# An antibody Fv against an Eimeriorina UBA/TS-N domain-containing protein

How does an antibody hold a helical surface where charged, polar and greasy side chains lie side by side? Lysines need partners to replace the water they give up, glutamines need hydrogen bonds, and the nonpolar groups between them need cover. This is the problem posed by our target, a UBA/TS-N domain-containing protein from Eimeriorina, of which we may be seeing just one domain. Every structure and outcome here comes from computation, not measurement.

The target: MPEEEETTEEGLAARLKKMSGKEKVAYWCNQLLKKYKREQKDSLRVCFTTIRTYCLNAKEHPLEEKYLKIRKENNAFKTRVLPFEGALSLLEVCGFKDNGGEFLIIEGQPDGFVLGQALKFIDVILQQL

The starting Fv: VH: QVQLVQSGAEVKKPGASVKVSCKASGYTFTSHRIHWVRQAPGQGLEWMGWINTNYGDTNYAQKFQGRVTMTRDTSISTAYMELSRLRSDDTAVYYCARASFILGSSITIYFEYWGQGTLVTVSS VL: DIQMTQSPSSLSASVGDRVTITCRASQSIEDDLNWYQQKPGKAPKLLIYAADKLQSGVPSRFSGSGSGTDFTLTISSLQPEDFATYYCQQDATPEFTFGQGTKVEIK

A model of the two together, with the target as the first chain:
Amino acid sequence: MPEEEETTEEGLAARLKKMSGKEKVAYWCNQLLKKYKREQKDSLRVCFTTIRTYCLNAKEHPLEEKYLKIRKENNAFKTRVLPFEGALSLLEVCGFKDNGGEFLIIEGQPDGFVLGQALKFIDVILQQL
Amino acid sequence: QVQLVQSGAEVKKPGASVKVSCKASGYTFTSHRIHWVRQAPGQGLEWMGWINTNYGDTNYAQKFQGRVTMTRDTSISTAYMELSRLRSDDTAVYYCARASFILGSSITIYFEYWGQGTLVTVSS
Amino acid sequence: DIQMTQSPSSLSASVGDRVTITCRASQSIEDDLNWYQQKPGKAPKLLIYAADKLQSGVPSRFSGSGSGTDFTLTISSLQPEDFATYYCQQDATPEFTFGQGTKVEIK
């Protein structure tokens, strides 16, 4: 998002509800860059690489259950993704939702367009990092 | 002043391989992906894949998976595309292209700069 | 992969004619569509990006429209330098696919 935003949780939630999936992908990718690029560039690149893998697998294998879920206690997920504020929100936009159990899960048919938009944006980020 | 200059035309026999080079100038080579697009005589444009010029990872069109290898040498700002097990229907002009992007409420990507093309002829 | 289908494959037209070329995506790509012009022996040149945005230096007789699956490139008054082949290309997903092209010929 190019403009300064209201910083309250309520103001942010209202803005996000107006956004399309495509716009939410851009928003969370930019938030991650803004927060972490300067001080944690290499770790942020690993985070985006890991998220890219989740999104690509779901997009290319939409009928294979193992690619539609991420185990919350998986060490790679916990060390590469979870430390980055906004990373879970990006995954949620991509369909990986927390239902309170062991996994972040895409239920039903994955949204190939939103997954494609995430891959598109992350690929540019990974060229720039 | 962005410029992409490709290697010269090649004639190959079926079963051989070809490696086409693409030397970039006028920008920071590692800042943008290089895409490869081919065009058979009298036919349309066919996207083959891209390479991340900074880290070397690639994404290939499914049709070429297993036959294409894209590499780069950052010290000379040059990308390469190698196509193996050539057959007559691989006869084409092979282009490299640099993608440009626009960041807004979403992202737009387009092929702004193209090399001059490299004709690869595959004949017995 | 997203398939892009152009229509017609070729057309003949006179200078001054209004020319319309269509492109259909196999699934919705919203406005993630680009148009290119290619002359014989030359690399393609970008005309339109994001379905309807004119690239710098491209004459205003070129315009694009559409969203979702159906897109149109229009040349309002064909000029001698516009005889070329035109391609659409989707940038919605990283498998960037082109349409098969539309050749615009004299007569």

Numbering runs sequentially along each chain. Antibody residues are marked heavy or light, and all others belong to the target. Each variant is compared with the parent sequence, the best design so far.

## 1. Heavy S105→G / light I29→V

Heavy S105→G / light I29→V is predicted to be neutral, so the parent stays. Heavy position 105, in CDR-H3, only grazes K22, E23 and A26, and light position 29, in CDR-L1, only grazes F113. That holds before and after, so trimming these side chains probably removes little of value.

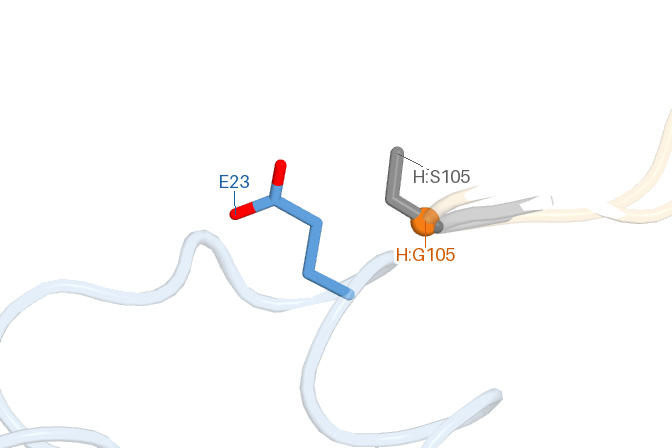
Heavy S105→G near target E23, with the old side chain in gray, the new one in orange and target residues in blue. Here and below, any dashes link polar atoms that lie close in one sampled model; the discussion ignores those that don't recur across predictions.

## 2. Heavy R33→T / light A92→Y

Heavy R33→T / light A92→Y is predicted to be strongly deleterious. In CDR-H1, arginine lies against D123 and forms a salt bridge with it, whereas the short threonine only hydrogen-bonds to Q127. The CDR-L3 tyrosine keeps alanine's contacts with F113 and Q117, but light D31 loses its salt bridge to K22, and light D32 its hydrogen bond to Q117. Lost reach or added bulk could be responsible.

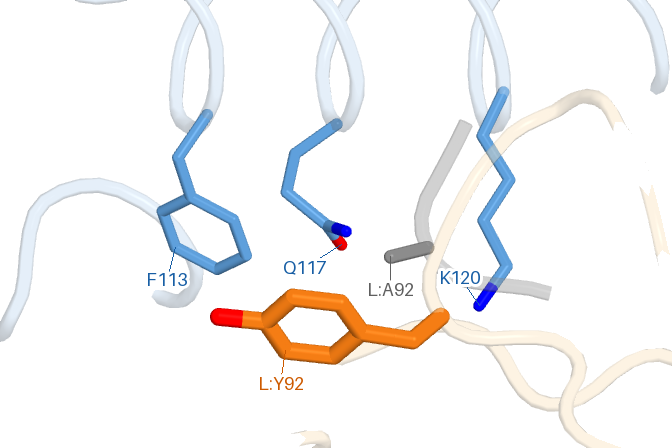
Light A92→Y with target F113, Q117 and K120.

## 3. Heavy S31→Y / heavy S106→D

The pair heavy S31→Y / heavy S106→D is also predicted to be strongly deleterious. Tyrosine preserves the CDR-H1 backbone hydrogen bond to Q128, and the CDR-H3 aspartate adds a salt bridge to K22. These contacts do not explain the decline. Notice, though, that light-chain acids already surround K22, so another may offer little.

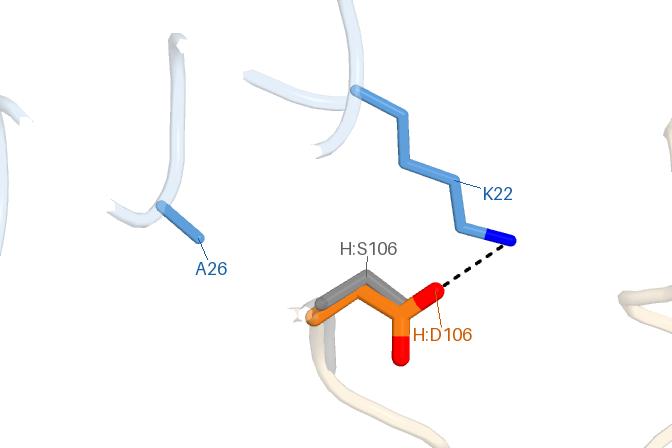
Heavy S106→D with target K22 and A26.

## 4. Heavy L103→K

Heavy L103→K is predicted to be beneficial, and it becomes the parent sequence. Leucine rests against F121, while lysine leaves that ring and just brushes Q128. Elsewhere, heavy S105 meets E23 and light P94 meets K120, although heavy S31 and heavy W50 lose contacts. Perhaps this part of CDR-H3 settles better with a side chain that is comfortable in water.

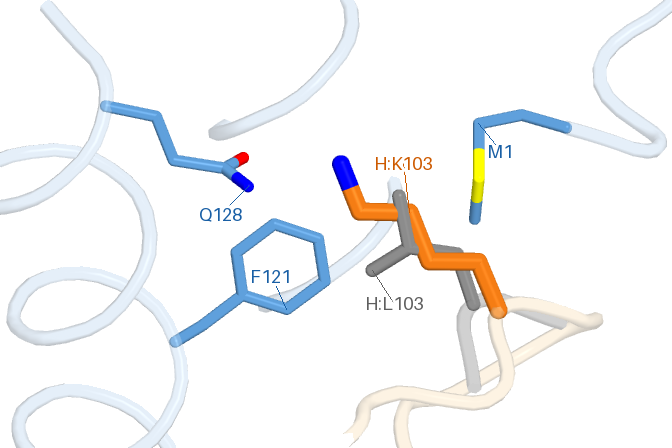
Heavy L103→K with target M1, F121 and Q128.

## 5. Light T93→N

For light T93→N, the predicted effect is deleterious. Threonine sits against K59 and G116, but asparagine makes only glancing contact there. Neighboring light P94 comes away from G116 and K120, and light E30 loses its salt bridge to K22. In this parent, the branched threonine may help seat CDR-L3.

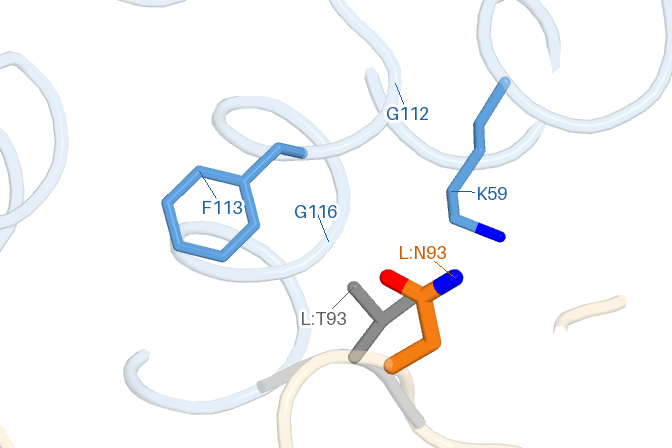
Light T93→N with target K59, G112, F113 and G116.

## 6. Heavy Y55→I / heavy K103→L

Heavy Y55→I / heavy K103→L is predicted to be deleterious. The CDR-H2 tyrosine lies against R45 and hydrogen-bonds to the L129 backbone, while isoleucine, shorter and without a hydroxyl, finds no lasting contact. Leucine returns to F121, but it also undoes a favorable substitution, so we cannot say how much the tyrosine's loss costs.

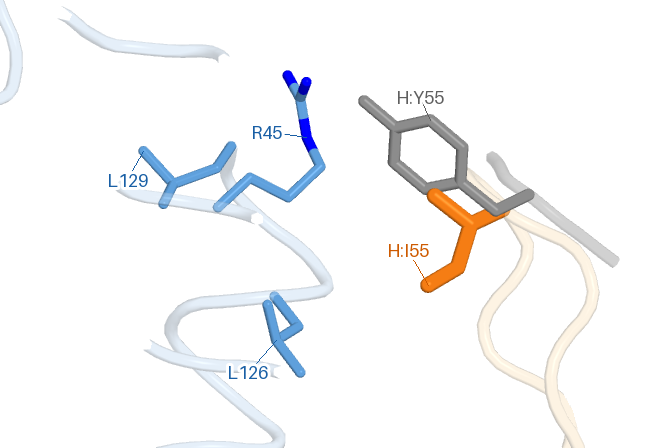
Heavy Y55→I with target R45, L126 and L129.

## 7. Heavy R33→M / light D91→E

Heavy R33→M / light D91→E is predicted to be beneficial, and both substitutions join heavy K103 in the parent. Methionine gives up the salt bridge to D123 but lies across D123, V124 and Q127, keeping the backbone hydrogen bond to Q127. In CDR-L3, glutamate retains aspartate's salt bridge and backbone hydrogen bond to K120. Heavy W50 and heavy I109 also regain contact with D123 and V124, respectively.

We cannot divide the credit. Still, heavy position 33 apparently does not need a charge, and methionine may offer the reach that threonine lacks.

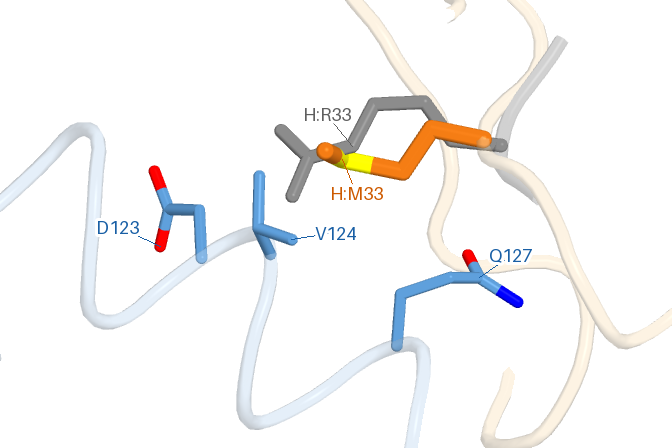
Heavy R33→M with target D123, V124 and Q127.

## 8. Heavy N52→D

Heavy N52→D is predicted to be deleterious. Both CDR-H2 side chains touch Q127, but only asparagine hydrogen-bonds to the L126 backbone. Its amide can donate to a carbonyl, and a carboxylate cannot, which is the likely reason. Heavy M33 also slips off V124, and a new salt bridge from heavy D57 to R45 does not make up the difference.

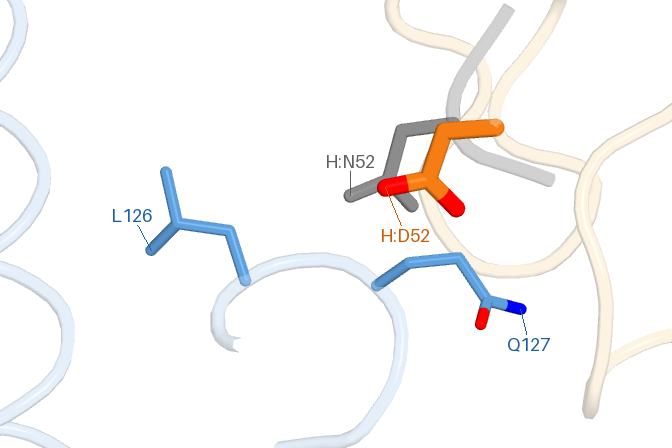
Heavy N52→D with target L126 and Q127.

## 9. Light T93→N

On the current parent, light T93→N is predicted to be neutral and is not kept. Asparagine now stays against K59, though it loses G116, and light P94 and light F96 lose contacts with G116 and K120, respectively. The cost of this substitution seems to depend on the surrounding sequence.

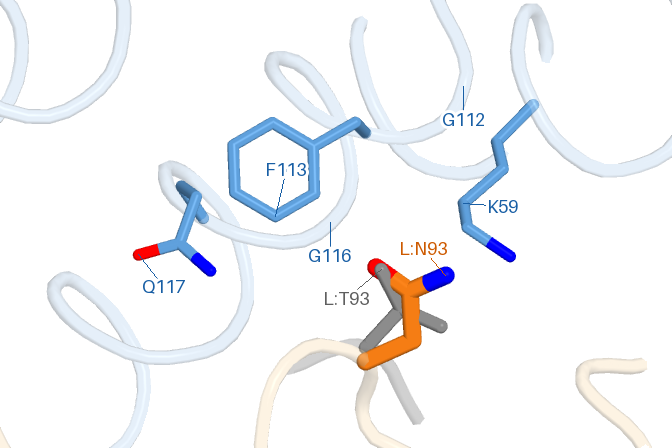
Light T93→N with target K59, G112, F113, G116 and Q117.

## 10. Heavy F101→Y

We see a neutral prediction for heavy F101→Y. Either CDR-H3 ring covers V124 and Q128, so the added hydroxyl appears tolerated. Heavy K103 gains a hydrogen bond to Q128 while heavy Y55 loses side-chain packing with L129, and phenylalanine stays.

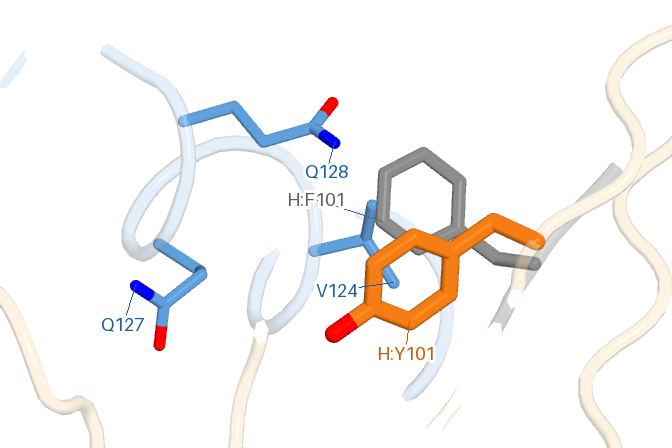
Heavy F101→Y with target V124, Q127 and Q128.

## 11. Heavy I107→L

Heavy I107→L is predicted to make no real difference. Both isomers nestle against K120, F121 and V124 and hydrogen-bond to K120 through the backbone. This patch seems indifferent to where the side chain branches, and we keep isoleucine.

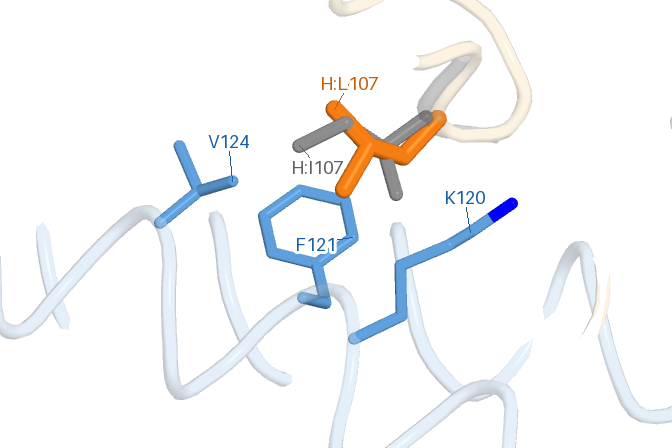
Heavy I107→L with target K120, F121 and V124.

## 12. Heavy F101→Y / light T93→N

Together, heavy F101→Y / light T93→N are predicted to be neutral. Tyrosine still covers V124 and Q128, and asparagine holds K59 without G116. The surrounding shifts repeat those of the single substitutions, suggesting that the two sites act independently.

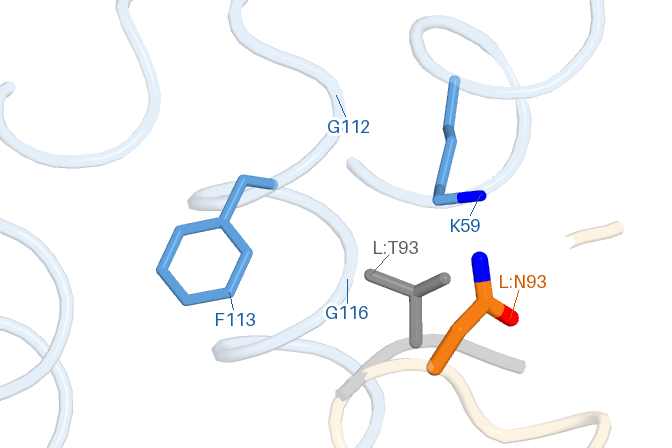
Light T93→N with target K59, G112, F113 and G116.

## 13. Heavy N54→K

The prediction for heavy N54→K is neutral. Asparagine merely skims Q127 and L129, whereas lysine reaches from CDR-H2 to hydrogen-bond with the backbone of Q128 and L129. At the end of the target chain, these bonds may do little more than replace bonds to water.

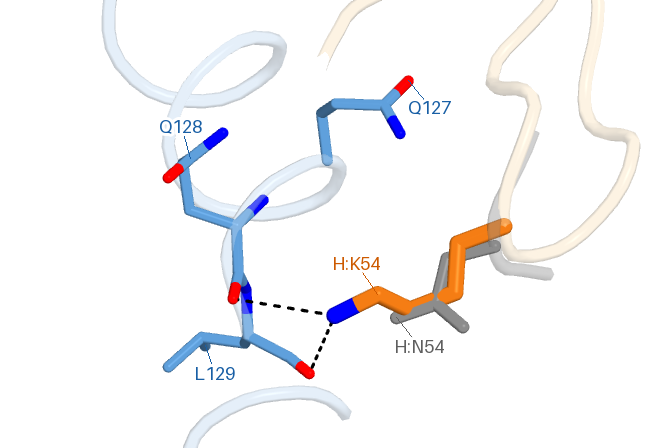
Heavy N54→K with target Q127, Q128 and L129.

## 14. Heavy S106→V

Heavy S106→V is predicted to be neutral. Valine extends serine's contact with K22 to E23. Heavy G104 gains a backbone hydrogen bond to N30 and heavy K103 engages V124 and Q128, but heavy S31 loses its bond to Q128. The gains and losses may simply balance.

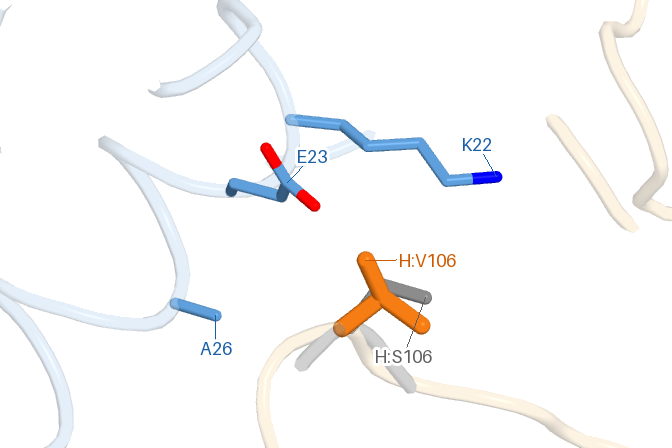
Heavy S106→V with target K22, E23 and A26.

## 15. Heavy F101→Y / heavy S105→P

With heavy F101→Y / heavy S105→P, the predicted effect is again neutral. The ring stays over V124 and Q128, and proline, like serine, only brushes E23 and A26. This peripheral position appears to accept both flexible glycine and rigid proline.

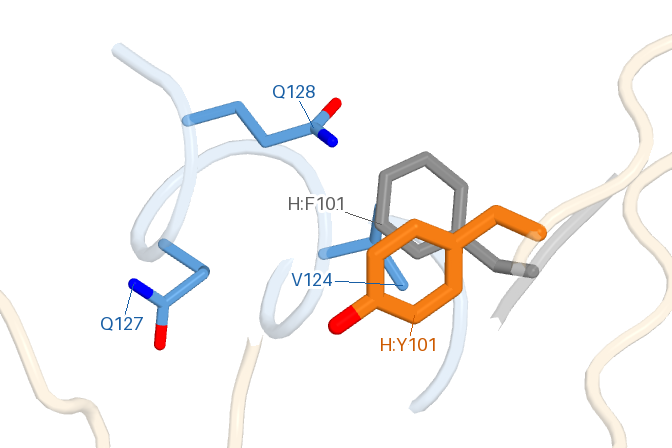
Heavy F101→Y with target V124, Q127 and Q128.

## 16. Heavy T30→I

Heavy T30→I is predicted to be neutral, leaving the parent in place. This CDR-H1 residue hydrogen-bonds to Q127 through its backbone, which isoleucine does too. That probably explains why the hydroxyl is dispensable.

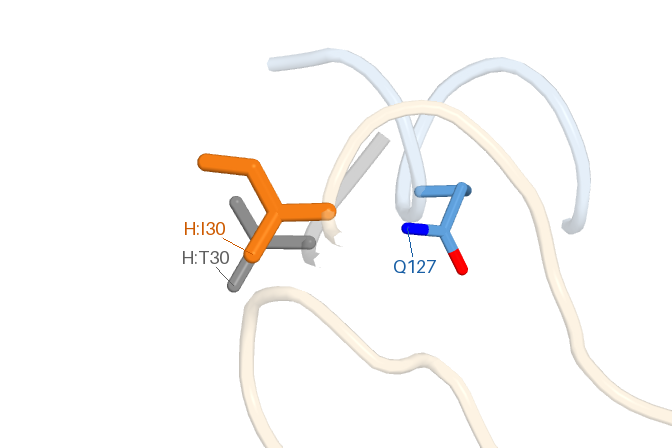
Heavy T30→I with target Q127.

## What the target asks of a binder

The best design carries heavy R33→M / heavy L103→K / light D91→E. It is predicted to improve on the start, and its interface is modelled with confidence.

Its sequence: VH: QVQLVQSGAEVKKPGASVKVSCKASGYTFTSHMIHWVRQAPGQGLEWMGWINTNYGDTNYAQKFQGRVTMTRDTSISTAYMELSRLRSDDTAVYYCARASFIKGSSITIYFEYWGQGTLVTVSS VL: DIQMTQSPSSLSASVGDRVTITCRASQSIEDDLNWYQQKPGKAPKLLIYAADKLQSGVPSRFSGSGSGTDFTLTISSLQPEDFATYYCQQEATPEFTFGQGTKVEIK

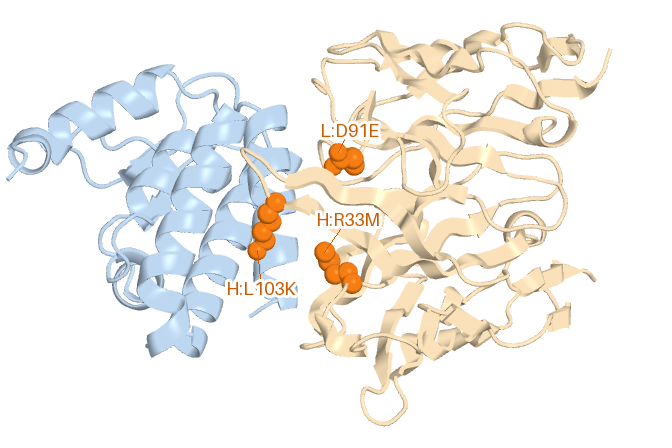
The final complex, with the target in pale blue, the binder in pale orange and side chains that differ from the start as orange spheres.

The predictions favor an acidic light chain facing the target's lysines. Light E30, D31 and D32 meet K22, and light D32 and E91 meet K120. Beside them, light A92, T93 and P94 fit against the helix from F113 to L119.

From the heavy chain, they favor nonpolar cover around F121, D123 and V124: methionine at 33, an aromatic ring at 101, and isoleucine or leucine at 107, supported by heavy W50 and I109. Lysine is preferred to leucine at heavy 103. The target's C-terminal end takes hydrogen bonds from the backbone of heavy 30 and 31 and from heavy N52, T53 and Y55.

Avoid replacing the hydrogen-bond donor at heavy 52 with an acid, and treat asparagine at light 93 as context-dependent. Be wary of heavy T33 with light Y92, heavy Y31 with heavy D106, and heavy I55 with heavy L103, remembering that these were judged as pairs. Extra contacts at the rim, even salt bridges, do not by themselves improve predicted binding.